# Antibody variants against a FeoA-like domain

The surface covered by this antibody Fv runs across several strands, a short loop and an adjoining helical patch. It belongs to a ferrous iron transporter FeoA-like domain-containing protein from Gammaproteobacteria.

Target sequence: MRLAQCQNGQIAQITHLDGDVNMKMRLVNLGFHTNSVVELIMSRGNNLVVTVDGSRFALDKDIAELISVERLA

Starting Fv: VH: QVQLVQSGAEVKKPGASVKVSCKASGYTSIISLFHWVRQAPGQGLEWMGNISLFNGNTKYAPRLQDRVTMTRDTSTSTVYMELSSLRSEDTAVYYCARREHSSTGFAYWGQGTTVTVSS VL: DVVMTQSPLSLPVTLGQPASISCKSSQSPPDPMYVVGVNWFQQRPGQSPRRLIYEDSNRASGVPDRFSGSGSGTDFTLKISRVEAEDVGVYYCMQNLGQLWTFGQGTRLEIK

Modelled complex:
């Protein structure tokens, strides 16, 4: 499933990243790795607030569509 | 309630190593990040690093990365911090701390473990 | 590396009067996707730290409403509207940036 489809409070593990090389590099440099644990904190308008391995991020939903996850809880 | 219970006080000589444990009881998320924070006598708090109970991934403070190792045992919900090549300035109370799901703050703190390094 | 600078470092306050503690971060986030929030902790004498405020302005469970946090960018403030005897202790701000957690030096609050 895509990160943008998660509900508030869902916990998931990143399985893979889509998008061009520059966007993938940006996400990896921020800590969005395969097997990183993501928690969806809230969704507001066109943004999601998530944590990735303890760091907090606000993502556009377009960016969140590039991130494939597997639900953990 | 989540409770964090740490191992007992330690007295070490310079050059030795110390390994402190932190056992979580109560509800613990599988994504639990456990942080280690120390406090020298009369001094402030210093973040040492963290470990994920889920996958064992670690991040260490740059000042300590050459001497600190963190590990976990998922079967006992226990994390460990090992500090090697001890110096007198490593004398401190060592805390484990953990966030809750919806925040980045350290919601839960252990009771602290006093480590004394003396010659 | 991020440095968190607190002021004042020592804060004598008359009982019942307000108190204000400043915390300044040395860096803005390097990527606009980072959500930088400051957490505030209280450490009473002889105790472990406890969380007061998370993500700038949210009170932790069980924290009295006389405690409030505010701020944005690099400047953050903890306020106590009316200091009580139980508020004696050391207060720390903390920021997470780049998967590193950094504490301020601490502010010792005392009743004068």

All structures and binding effects here are computed, not measured, and may be mistaken. Binder residues carry H: or L: for the heavy or light chain, target residues have no prefix, and numbering is sequential along each chain.

At the start, CDR-L1 pairs with the backbone of the target strand at Arg56 and Ala58 and reaches the helix bearing Arg26 and Leu30. The heavy chain covers Ile11, Val37, Glu39 and Leu72.

## CDR-L1 and the Arg56 strand

The first mutant combines H:Ser102 to Lys with L:Tyr34 to Phe, and ranks level with the start. Where serine only grazed the target, H:Lys102 rests on Ile41 and makes a backbone hydrogen bond to Glu39. L:Phe34 keeps Phe57 but trades Leu30 for Ser55, and L:Gln99 gains a hydrogen bond to the Leu30 backbone. With no net benefit, the start remains the current lead.

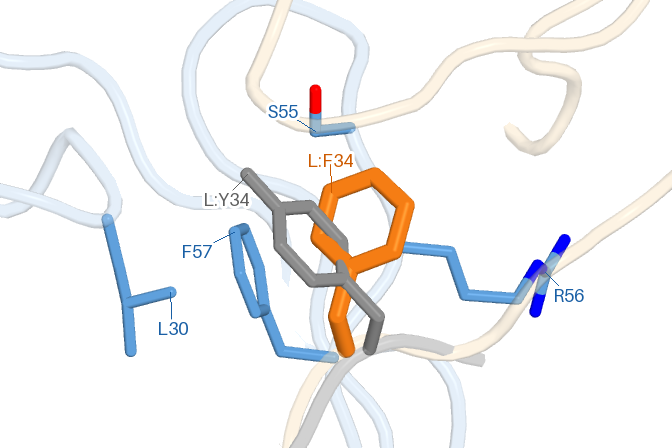
L:Tyr34 to Phe, with the old side chain gray, the new one orange, and target Leu30, Ser55, Arg56 and Phe57 blue. Only one of the repeated predictions is pictured each time, with dashes for its possible hydrogen bonds; some don't hold up in repeat predictions, and the text doesn't count them.

L:Gly37 to Asp is expected to enhance affinity and is carried forward. Glycine had no stable contact, whereas aspartate just reaches Arg56, so charge attraction is a plausible cause. The L:Gln99 bond to Leu30 also appears, although it brought no evident gain in the previous mutant.

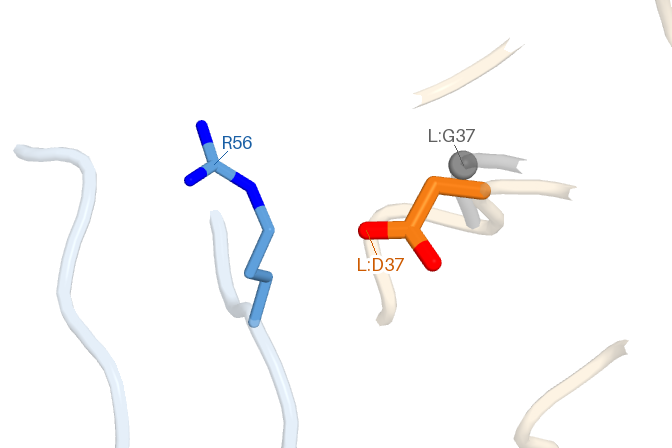
L:Gly37 to Asp beside target Arg56.

With L:Val35 to Ile, the design ranks higher and becomes the current lead. Isoleucine preserves the backbone hydrogen bond to Arg56 and the packing along Arg56, Phe57 and Ala58. It also reaches Val49, probably burying more nonpolar surface.

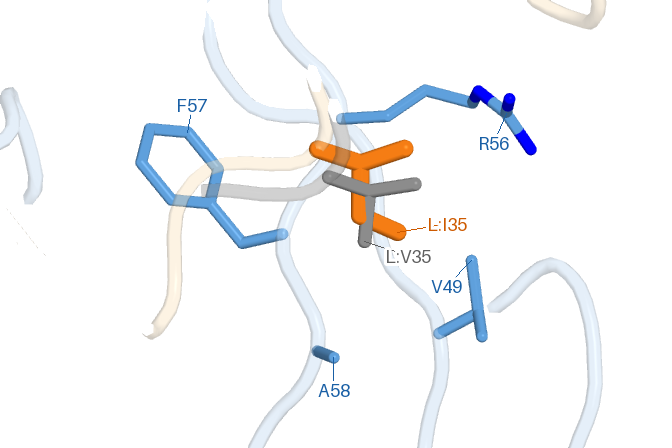
L:Val35 to Ile among target Val49, Arg56, Phe57 and Ala58.

## The heavy chain around Ile11

Pairing H:Leu33 to Thr with H:His101 to Leu makes little predicted difference, and neither is kept. Threonine loses the contact with Asp53. H:Leu101 gives up histidine's hydrogen bond to Glu39 but lies against Ile11, Val37 and Glu39, while H:Ile30 and H:Ile31 lose contacts in that area. The gains and losses may cancel.

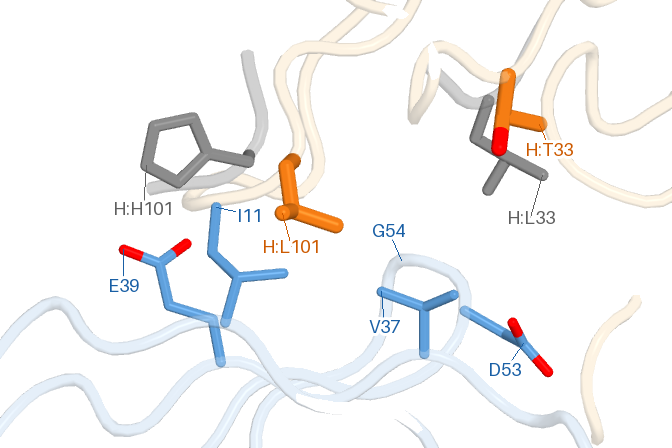
H:His101 to Leu and H:Leu33 to Thr, with target Ile11, Val37, Glu39 and Asp53.

For H:Ile31 to Tyr together with L:Tyr34 to Glu, the predicted effect is positive, and both join the current lead. H:Tyr31 keeps Ile11 and exchanges Val37 for Leu72, spanning two residues that H:Ile30 now releases. L:Glu34 holds Phe57 but leaves Leu30, and the H:His101 bond to Glu39 disappears. A broad ring may suit the hydrophobic strand surface, but either mutation could be responsible.

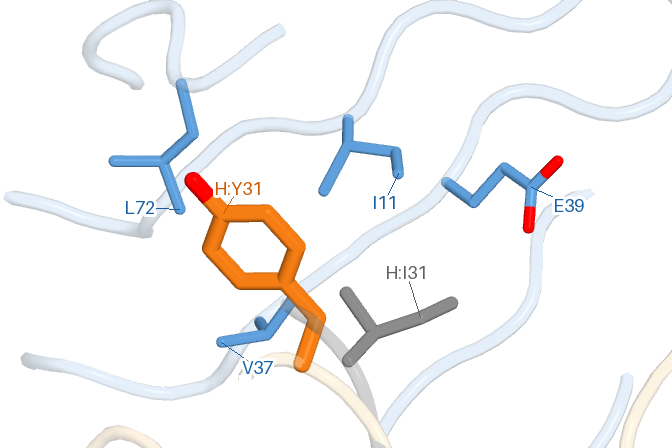
H:Ile31 to Tyr near target Ile11, Val37, Glu39 and Leu72.

H:His101 to Leu, now with H:Ser103 to Asp, leaves the ranking essentially unchanged. Leucine touches Ile11 where histidine had no lasting contact, and H:103 stays clear of the target with either side chain. These CDR-H3 positions seem peripheral, and the current lead stands.

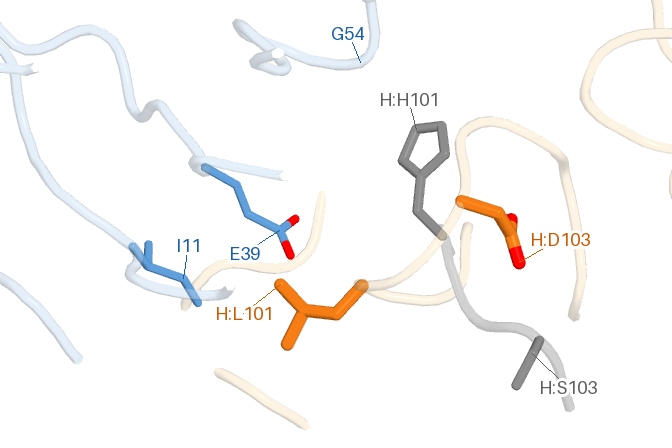
H:His101 to Leu and H:Ser103 to Asp, with target Ile11, Glu39 and Gly54.

## The helical patch and CDR-H1

L:Asp31 to Trp is expected to reduce affinity sharply and is dropped. Tryptophan lies against Arg26 and Leu30 but cannot replace aspartate's salt bridge to Arg26. Nearby L:Met33 also loses both residues, suggesting that the bulky ring disturbs how the loop sits.

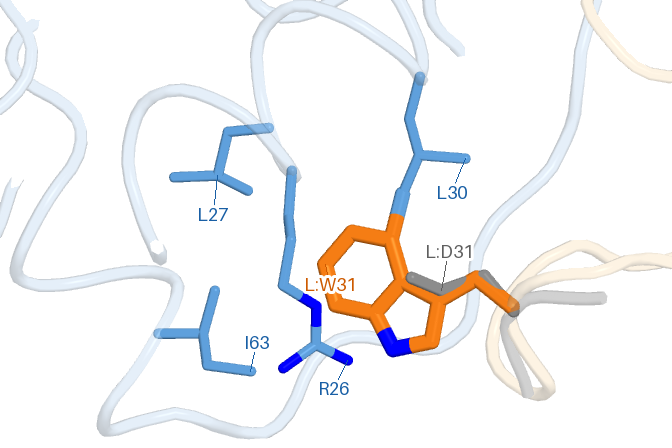
L:Asp31 to Trp beside target Arg26, Leu27, Leu30 and Ile63.

The mutant carrying H:Tyr31 to Val and H:Leu33 to Val ranks lower than the current lead. H:Val31 contacts Ile11 and Val37 but no longer Leu72, and H:Val33 only brushes Asp53. Shorter reach may explain the cost, though it cannot be assigned to one site.

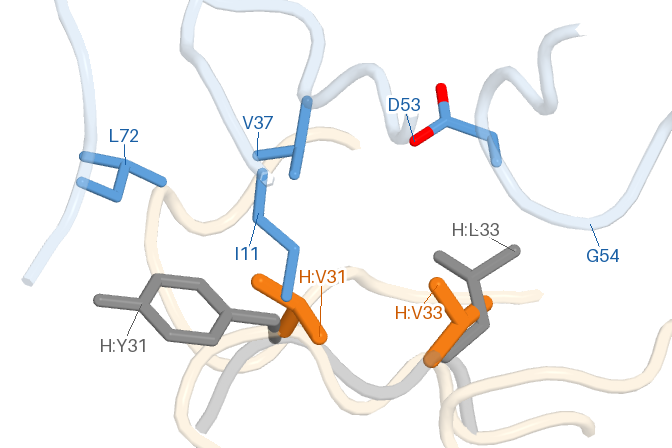
H:Tyr31 to Val and H:Leu33 to Val, with target Ile11, Val37, Asp53 and Leu72.

Changing L:Met33 to Trp and L:Gln99 to Leu is expected to hurt, so neither stays. Tryptophan retains methionine's backbone bond to Ala58 and its contacts with Arg26, Leu30, Leu59 and Ile63, and adds Met23 and Leu27. L:99 remains marginal. The contacts do not explain the decline; perhaps flexible methionine fits more comfortably than a rigid ring.

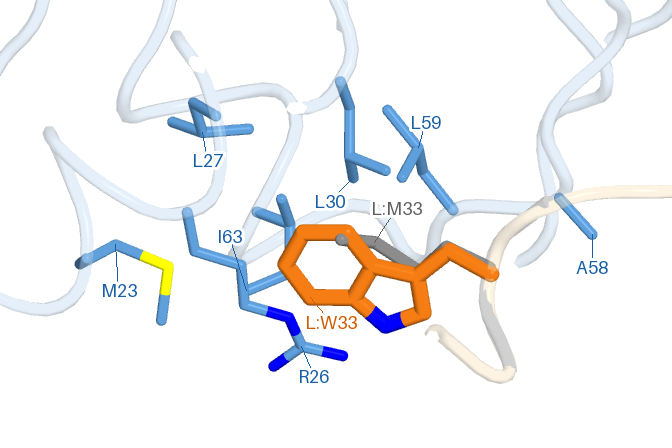
L:Met33 to Trp among target Met23, Arg26, Leu27, Leu30, Leu59 and Ile63.

## From Gly54 to Ala58

With H:Arg99 to Asn and L:Gln99 to Gly, the Fv is more likely to bind, by the model, and both mutations are kept. H:Arg99 formed a salt bridge with Glu39 at the start, but by now merely skims Gly54, as does asparagine. At L:99, faint contact shifts from Leu30 and Gly31 to Ser55. Such light touches leave the gain unexplained, although smaller residues might let the loops settle more easily.

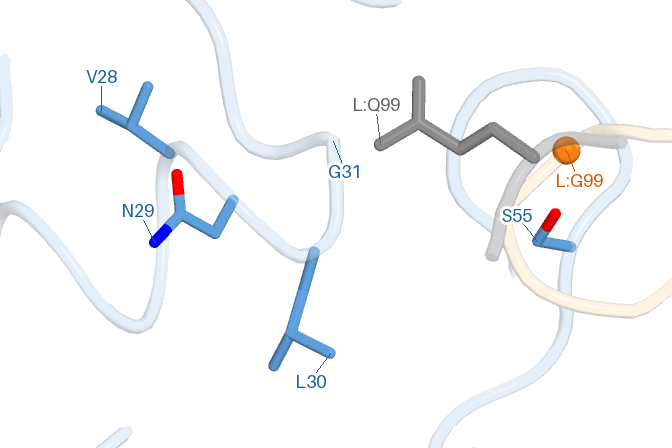
L:Gln99 to Gly near target Leu30, Gly31 and Ser55.

L:Ile35 to Gly ranks far below the current lead. The backbone bond to Arg56 survives, but the packing against Val49, Arg56, Phe57 and Ala58 vanishes. Arg56 also loses its contact with H:Thr104 and the salt bridge that L:Asp37 has by now formed, while L:Asn96 loses a hydrogen bond to Ser55. Isoleucine apparently organizes this whole neighborhood.

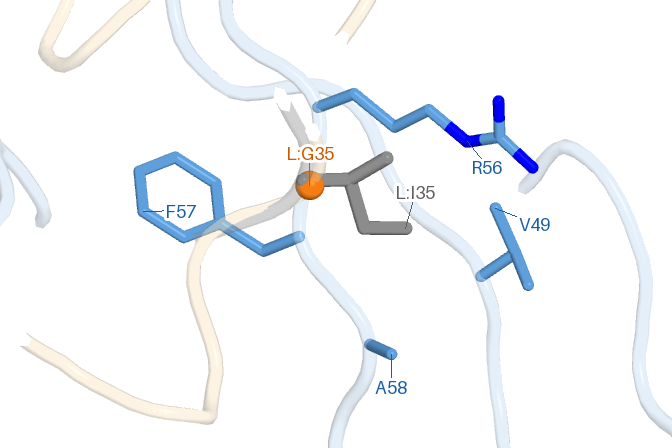
L:Ile35 to Gly, with target Val49, Arg56, Phe57 and Ala58.

## The Leu72 patch and the target's arginines

H:Tyr31 to Phe is predicted to be neutral, so tyrosine stays. Phenylalanine keeps Ile11 and Leu72 and adds Val37 and Ala73 without evident benefit. The hydroxyl appears dispensable.

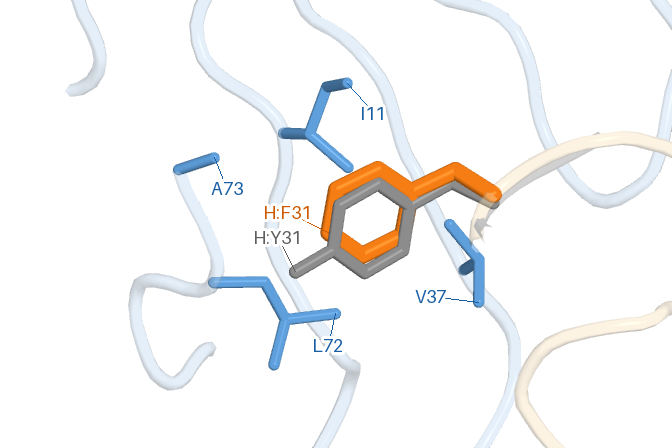
H:Tyr31 to Phe against target Ile11, Val37, Leu72 and Ala73.

When L:Asp31 to Trp is made in the current lead, the predicted effect is again strongly negative. The Arg26 salt bridge goes, tryptophan contacts only Leu30, and L:Met33 once more loses Arg26 and Leu30. The same pattern in two backgrounds argues for keeping the small acidic residue.

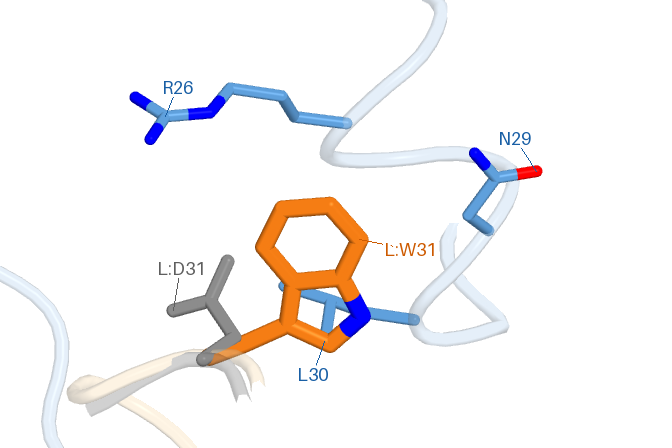
L:Asp31 to Trp near target Arg26, Asn29 and Leu30.

Reversing a charge with L:Glu55 to Arg has no appreciable predicted effect, and glutamate is retained. The new arginine still lies against Arg56, but a salt bridge becomes a pairing of like charges, and H:Thr104 loses its contact there. This bridge seems to contribute little.

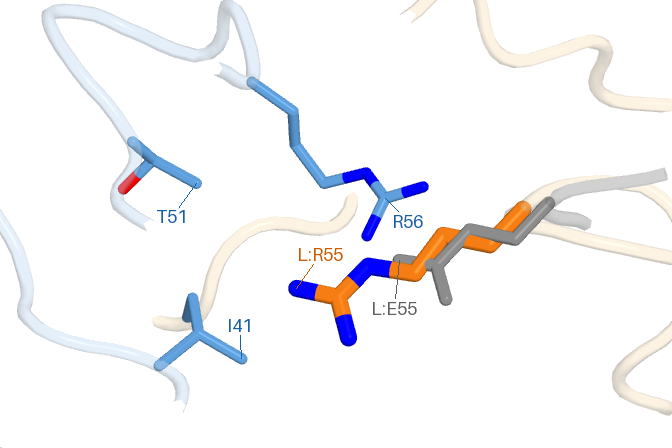
L:Glu55 to Arg beside target Ile41, Thr51 and Arg56.

H:Phe54 to His plus L:Met33 to Glu makes the Fv much less likely to bind, by the model. Histidine only grazes Val37 and Leu72, where phenylalanine sat closely. Glutamate keeps the Ala58 backbone bond and gains a salt bridge to Arg26, but gives up packing on Leu30, Leu59 and Ile63. Lost hydrophobic contact at either or both sites probably outweighs the new charge pair.

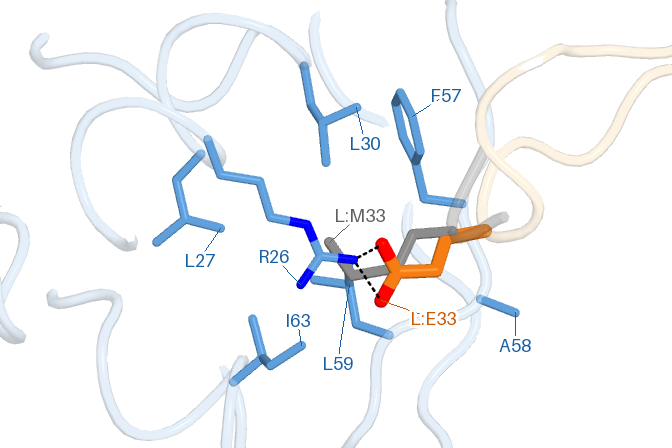
L:Met33 to Glu among target Arg26, Leu30, Ala58, Leu59 and Ile63.

## The whole interface

The best design ranks far higher than the start. It carries H:Ile31 to Tyr, H:Arg99 to Asn, L:Tyr34 to Glu, L:Val35 to Ile, L:Gly37 to Asp and L:Gln99 to Gly.

Final Fv: VH: QVQLVQSGAEVKKPGASVKVSCKASGYTSIYSLFHWVRQAPGQGLEWMGNISLFNGNTKYAPRLQDRVTMTRDTSTSTVYMELSSLRSEDTAVYYCARNEHSSTGFAYWGQGTTVTVSS VL: DVVMTQSPLSLPVTLGQPASISCKSSQSPPDPMEIVDVNWFQQRPGQSPRRLIYEDSNRASGVPDRFSGSGSGTDFTLKISRVEAEDVGVYYCMQNLGGLWTFGQGTRLEIK

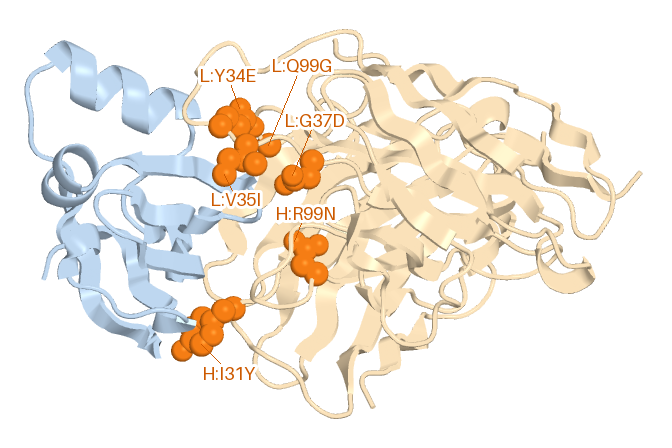
The final complex, with the target pale blue, the binder pale orange and side chains that differ from the start as orange spheres.

The predictions favor a binder anchored by CDR-L1, with backbone hydrogen bonds to Arg56 and Ala58. Around that pairing they prefer isoleucine at L:35 reaching Val49, and aspartates at L:31 and L:37 facing Arg26 and Arg56. Paired mutations suggest, less firmly, methionine at L:33 against the helical patch, aromatic rings at H:31 and H:54 over Ile11, Val37 and Leu72, and smaller residues at H:99 and L:99.

The models argue against tryptophan at L:31, removing the side chain at L:35, and probably extra bulk or negative charge at L:33. They are largely indifferent to the changes tried at L:55 and H:101 to H:103, so the location of a contact or salt bridge appears to matter more than simply having one.